# Nanobody replacements against a putative invertase inhibitor

Target, a putative invertase inhibitor from Proteaceae: MERVLTHIVDADIINDTCQKTTQGDKNVHLDFCVKVLGEDPKSHIADLQGLGIIPLNLIKSNATNIGSRIRQLLNDQTVAPDVKKGLQACQKTYSNASSNIKEAIGAFNSKDYNTANVKVSAVMDASSNCEDGFKGLKSPLTAEKNSFFQLIAIALAITKMV

Starting nanobody (VHH): QVQLQESGGGLVQAGGSLRLSCAASGSTDNILTMGWYRQAPGKQRELVAVIGRVGTAYADSVKGRFTISRDNAKNTVYLQMDSLRPEDTAVYYCNALALGKILRRYWGQGTQVTVSS

Predicted structure:
Amino acid sequence: MERVLTHIVDADIINDTCQKTTQGDKNVHLDFCVKVLGEDPKSHIADLQGLGIIPLNLIKSNATNIGSRIRQLLNDQTVAPDVKKGLQACQKTYSNASSNIKEAIGAFNSKDYNTANVKVSAVMDASSNCEDGFKGLKSPLTAEKNSFFQLIAIALAITKMV
Amino acid sequence: QVQLQESGGGLVQAGGSLRLSCAASGSTDNILTMGWYRQAPGKQRELVAVIGRVGTAYADSVKGRFTISRDNAKNTVYLQMDSLRPEDTAVYYCNALALGKILRRYWGQGTQVTVSS
Repeated sequence: MERVLTHIVDADIINDTCQKTTQGDKNVHLDFCVKVLGEDPKSHIADLQGLGIIPLNLIKSNATNIGSRIRQLLNDQTVAPDVKKGLQACQKTYSNASSNIKEAIGAFNSKDYNTANVKVSAVMDASSNCEDGFKGLKSPLTAEKNSFFQLIAIALAITKMV
Repeated sequence: QVQLQESGGGLVQAGGSLRLSCAASGSTDNILTMGWYRQAPGKQRELVAVIGRVGTAYADSVKGRFTISRDNAKNTVYLQMDSLRPEDTAVYYCNALALGKILRRYWGQGTQVTVSS
């Protein structure tokens, strides 16, 4: 019974969303979640659906940035050839991630949360497969991947809360 | 802790303009966004405008008439209110959203804006 909490304190939807997300996924840090959602001015007018658009847009831009990072590393003469081979395999993954995220955003806006969840899950799976390609090597994308996976986890959690 | 001080409210005729200011003091390093809410008599408090590092957002009822801006050096936000209407009459509250372990909202005491026909 949650009625006492709702009339005494208007619970911040961002704090509630992030607490539920971190309860469901220990790899999502609470401070990361609240900062990412809270720094966007649109979060002030968002219901839960509007809040879900924020991580989807960030996934889209981060996939583009990771793709650019891969291209930069492929042109870097100090990067070992077996690392470059892994990076070449990942290059298409992050290009396809942008397409899947555009579809997820469209589905989410149409309230087709199952399709949005499926498309975002496909991005996570492809990114994980890309990182698996570095086994035995130190991945040059670990920091970018950690932020990317947290954004995906937040988006997936929100698709199940709506 | 964050303290917010509003100024610039008053009485104005319809079609006129006002500029509200909100200065933030205290532990301001973790402020993510600042903005304005308003509350008319008998109504719920509603968002007017908000500004952060990544942009701005406006309520539909004020788009094209109100402009929020920020002076980061002074930790101050401004609300330029043009083409004022009687339905803009409200107490205007400054709001700051600050990052700690969780998000905290801070409110000013409010400034009255009255638009006469």

The starting nanobody sits on a mostly helical site. Its CDR3 reaches target I14, N15, V34, K35, G38 and H44, while CDR1, CDR2 and framework L47 together cover much of the stretch from target K35 to I45. Numbering is sequential along each chain, without an antibody scheme.

All structures and binding effects here are computed, not measured, and may be mistaken. Every replacement is in the nanobody, and each variant is made from and compared with the working design, the best one so far.

## L32G and L99F

Q: What happens when L32G in CDR1 is paired with L99F in CDR3?

A: The modelled interface deteriorates. L32 packs against target G38 and E39, whereas glycine makes no lasting contact. F99 adds those same residues to leucine's contact with target K35, but the pose shifts, and binder A57 and L97 lose contacts. The ring apparently does not compensate, though neither replacement can be blamed alone.

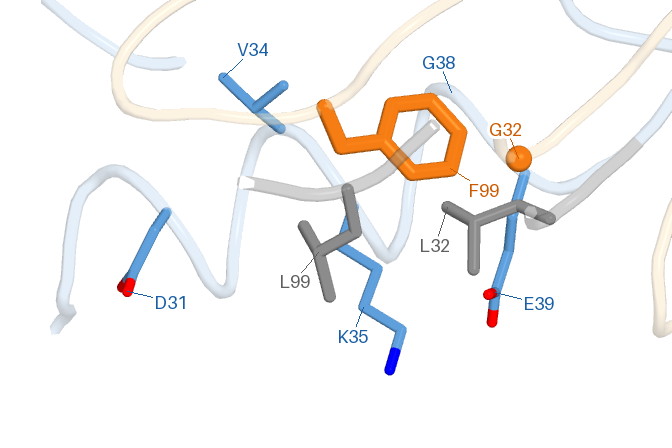
L32G and L99F near target K35, G38 and E39, with old side chains gray, new ones orange and target residues blue. Dashes in these pictures mark polar contacts in a single prediction; the text follows the consensus of the predictions, so the two can differ.

## T56W

Q: How does the large ring of T56W fare in CDR2?

A: Predicted affinity is essentially unchanged. Threonine and tryptophan both only graze target P41, so the extra bulk seems to find nothing to grip. The working design keeps T56.

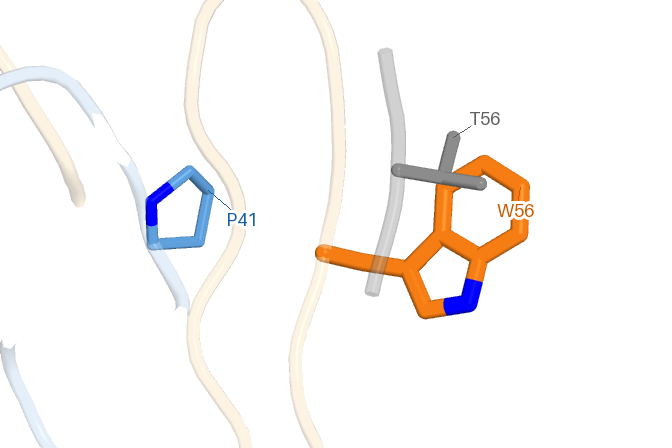
T56W beside target P41.

## T33S and T56S

Q: What follows from removing a methyl group in both CDR1 and CDR2, with T33S and T56S?

A: The pair is predicted to destabilize the complex. T33 packs against target E39 and hydrogen-bonds to H44, while binder T56 is peripheral. That makes position 33 the likelier cause, but the variant has no reliable pose in which to check.

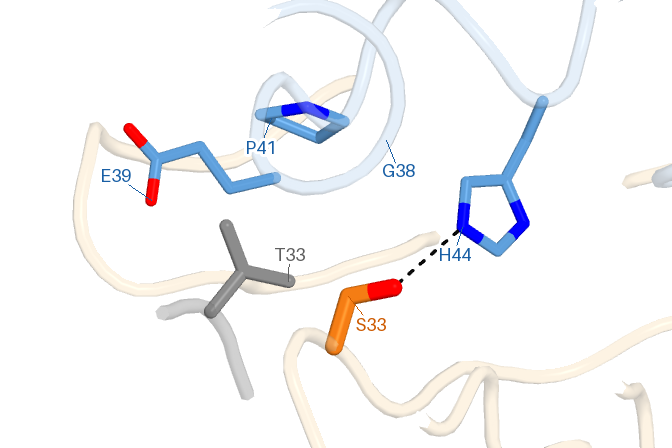
T33S near target E39, P41 and H44.

## L32R and T33K

Q: How do two positive charges, L32R and T33K, behave in CDR1?

A: They are expected to reduce affinity sharply, and the model cannot place the nanobody with confidence. Both original residues touch target E39, so positive charge might seem attractive. Long, charged side chains may be unable to reproduce the close fit of L32 and T33, although their effects cannot be separated.

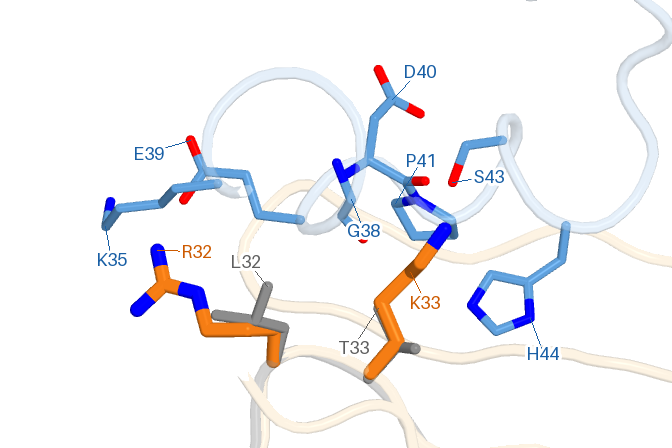
L32R and T33K, with the variant laid onto the earlier design's pose, near target G38, E39 and H44.

## L99W

Q: What does L99W do in CDR3?

A: The modelled interface deteriorates, even though tryptophan retains leucine's contact with target K35 and also reaches D31. The contacts do not explain the loss; a bulky ring may simply suit this charged surface poorly. L99 stays.

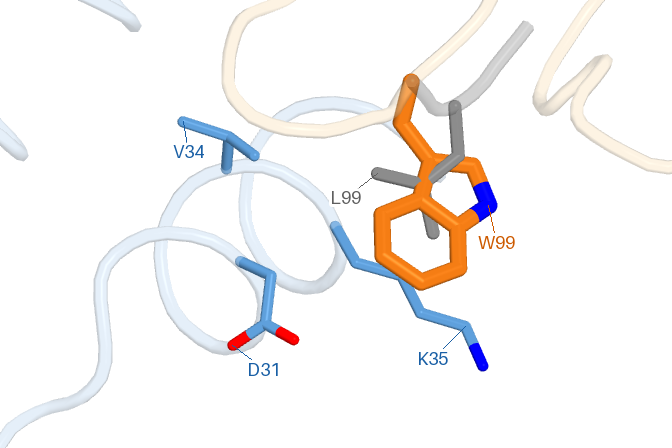
L99W near target D31, V34 and K35.

## T33P

Q: What is the effect of T33P in CDR1?

A: It is predicted to destabilize the complex severely, leaving no trustworthy pose. Proline has neither a hydroxyl nor a backbone NH, and it restricts the chain. It probably disrupts the way threonine rests on target E39 and bonds to H44.

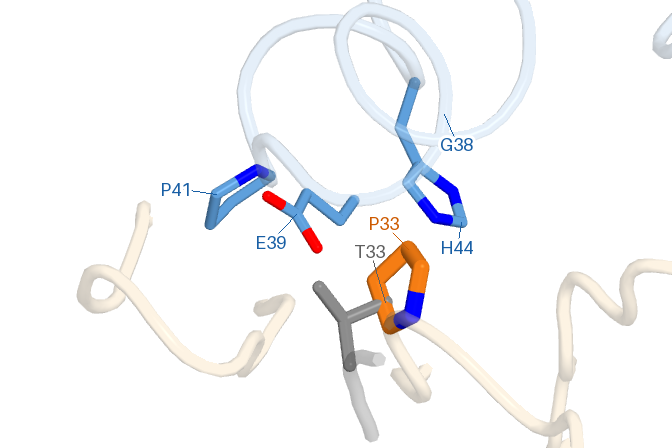
T33P near target E39, P41 and H44.

## V50Y

Q: How does the complex respond to V50Y in CDR2?

A: A large drop in affinity is expected. V50 lies against the rings of target P41 and H44, while the tyrosine variant yields no dependable pose. A space that suits compact valine is plausibly too tight for an aromatic side chain.

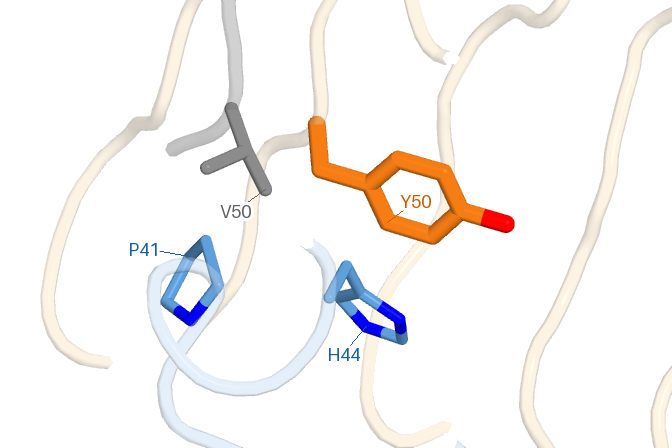
V50Y beside target P41 and H44.

## I102L

Q: What comes of moving a side-chain branch in CDR3 with I102L?

A: The modelled interface improves. Isoleucine packs against target N15, and leucine extends that packing to Q19 and L30. The two are equal in size, so the gain likely comes from shape: leucine branches farther from the backbone. L102 joins the working design.

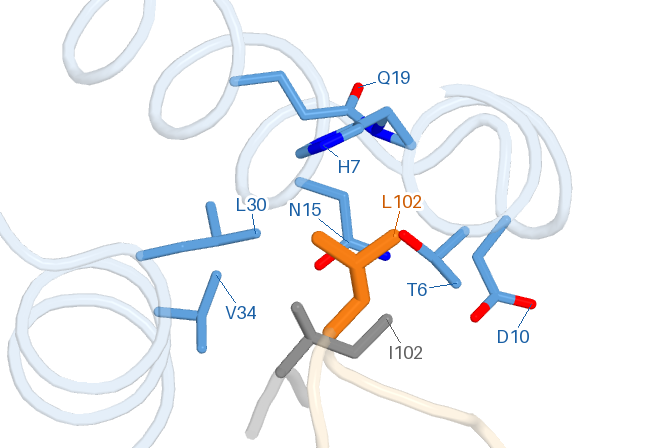
I102L near target N15, Q19 and L30.

## L102V

Q: What happens when L102V shortens that side chain?

A: This replacement is expected to reduce affinity. Valine keeps target N15 but loses Q19 and L30, resembling isoleucine, which also branches near the backbone. Elsewhere, binder Y106 gains target I8 and binder V54 loses P41. Reach at position 102 appears to matter.

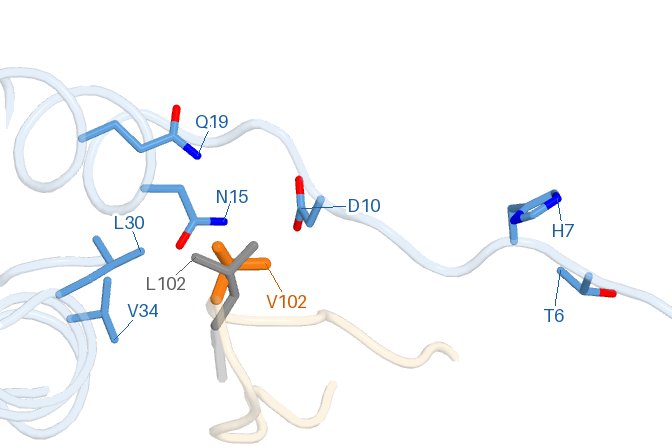
L102V near target N15, Q19 and L30.

## L102K

Q: How does the longer, charged side chain of L102K compare?

A: The modelled interface deteriorates greatly. Lysine only brushes target N15 and gives up Q19 and L30, and new contacts from binder Y37 do not rescue it. Length alone seems insufficient where a branched, nonpolar tip can meet target L30. The working design retains L102.

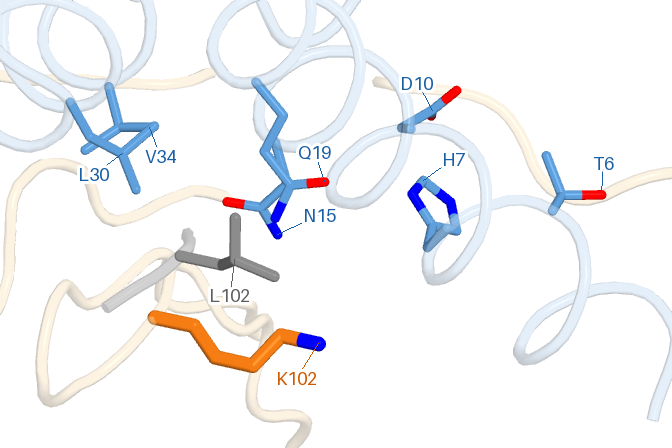
L102K near target N15, Q19 and L30.

## A57L

Q: What does A57L change in CDR2?

A: It is predicted to stabilize the complex. Alanine touches target P41 and K42; leucine keeps P41 and trades K42 for I45, a natural hydrophobic partner. Other contacts also rearrange, with binder Y37 gaining a hydrogen bond to target H44, so the benefit may not be entirely local. L57 is carried forward.

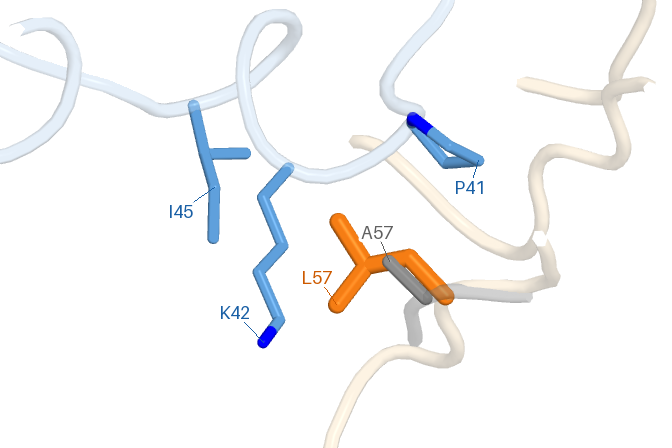
A57L near target P41, K42 and I45.

## L103S

Q: How does a small polar residue, introduced by L103S, fare in CDR3?

A: Expected affinity falls. Serine preserves the backbone hydrogen bond to target N15 and adds a further bond to it, but loses leucine's packing against I14 and V34. Covering that nonpolar patch appears to be worth more than the added bond, and L103 remains.

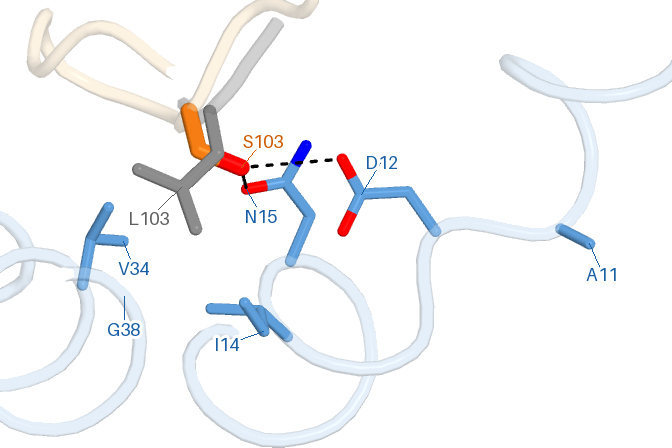
L103S near target I14, N15 and V34.

## L32K and L99H

Q: What results from combining L32K with L99H?

A: Together they are predicted to destabilize the complex markedly. L32 now packs against target K35, G38 and E39, all of which lysine merely skims. H99 keeps leucine's contacts with target V34 and K35, packs against D31 and hydrogen-bonds to its backbone. Lost packing at position 32 is a plausible cause, but it is not tested separately.

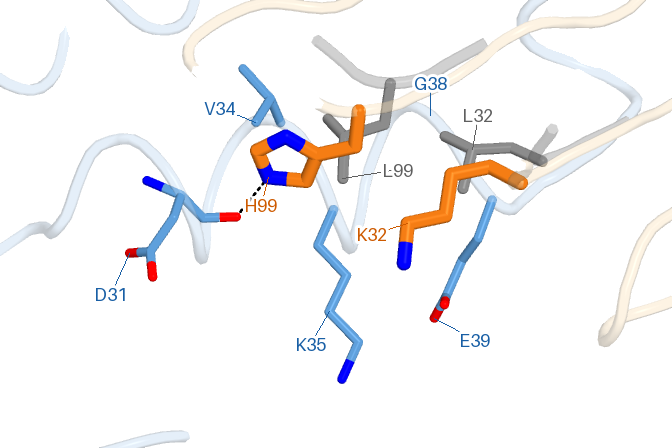
L32K and L99H near target D31, V34, K35, G38 and E39.

## L103F and R105G

Q: What do L103F and R105G do together in CDR3?

A: The modelled interface is about as good as before. F103 preserves leucine's contacts and adds packing against target A11 and N15. G105 forfeits arginine's hydrogen bond to target H44 and scarcely reaches A11. A gain may offset a loss, or both may be neutral; neither is kept.

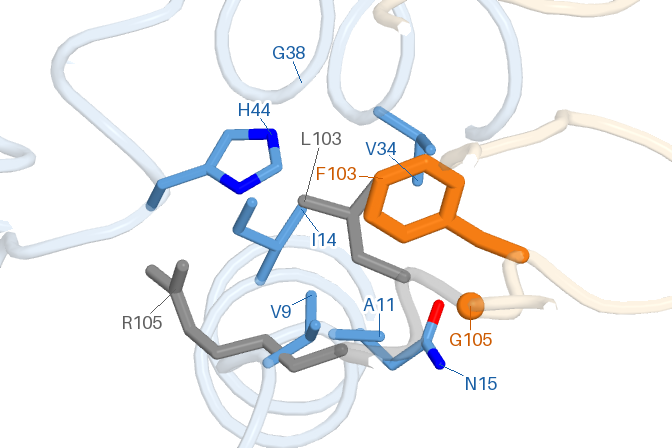
L103F and R105G near target A11, I14, N15, V34 and H44.

## L57I

Q: Does the branch point matter in CDR2, as tested by L57I?

A: Predicted affinity holds roughly steady. Isoleucine packs against target P41 and I45 as leucine does, and also touches K42. Unlike position 102, this one seems to accept either shape. The working design keeps L57.

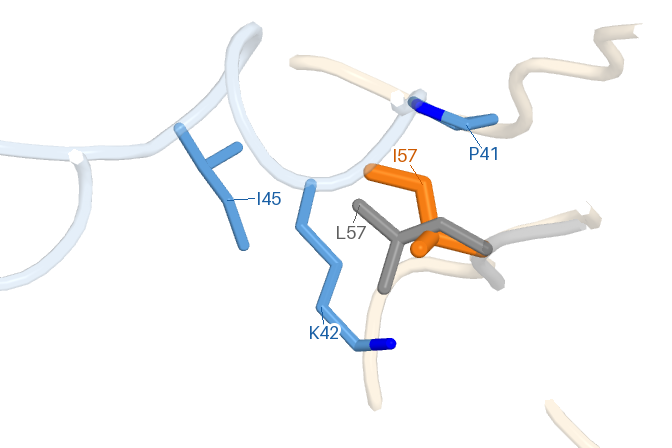
L57I near target P41, K42 and I45.

## G100E and R105P

Q: What is the outcome of pairing G100E with R105P in CDR3?

A: The pair is expected to enhance affinity. Neither glycine nor glutamate at position 100 makes steady contact with the target. P105 gives up arginine's hydrogen bond to target H44 and packs against A11. Binder L97 and W107 gain target V9, and L97 trades G38 for H44, while binder L99 loses K35. Proline may favor a loop shape that allows this packing, but credit belongs to the pair, and both are kept.

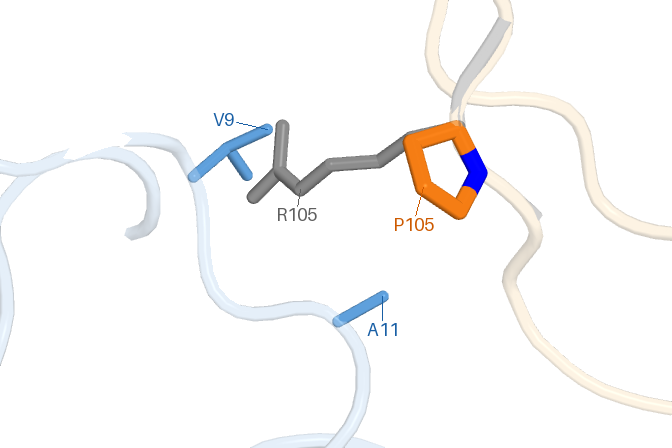
R105P near target V9 and A11, with the old binder laid onto the new pose.

## The resulting design

The best design overall carries A57L, G100E, I102L and R105P. Its modelled interface is far better than the starting one and is predicted with confidence.

Final nanobody: QVQLQESGGGLVQAGGSLRLSCAASGSTDNILTMGWYRQAPGKQRELVAVIGRVGTLYADSVKGRFTISRDNAKNTVYLQMDSLRPEDTAVYYCNALALEKLLRPYWGQGTQVTVSS

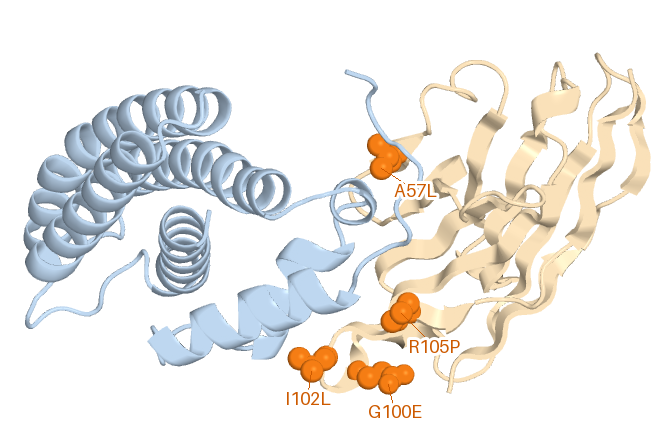
The whole final complex, with the target pale blue, the binder pale orange and side chains that differ from the start as orange spheres.

## What this target wants from a binder

The predictions favor well-fitted, mostly aliphatic side chains. In CDR3, that means leucine at 102, reaching target N15, Q19 and L30, and a sizeable nonpolar residue at 103 covering I14 and V34. Binder L99 rests on target V34, and P105, favored in combination with E100, on A11.

Across the site, they favor keeping binder L32 against target K35, G38 and E39, T33 bonded to H44, and compact V50 against P41 and H44. Position 57 suits leucine or isoleucine, reaching target I45, while position 56 gains nothing from tryptophan.

The final model also has a salt bridge from binder R53 to target E39, and framework residues Y37, R45, L47 and W107 engage the target's N-terminal loop, although none of these is tested by replacement.

The predictions argue against proline at 33, tyrosine at 50, tryptophan at 99, valine or lysine at 102, and serine at 103. They also disfavor the combinations that put positive charge into CDR1. On this surface, an added hydrogen bond is not predicted to make up for lost nonpolar packing.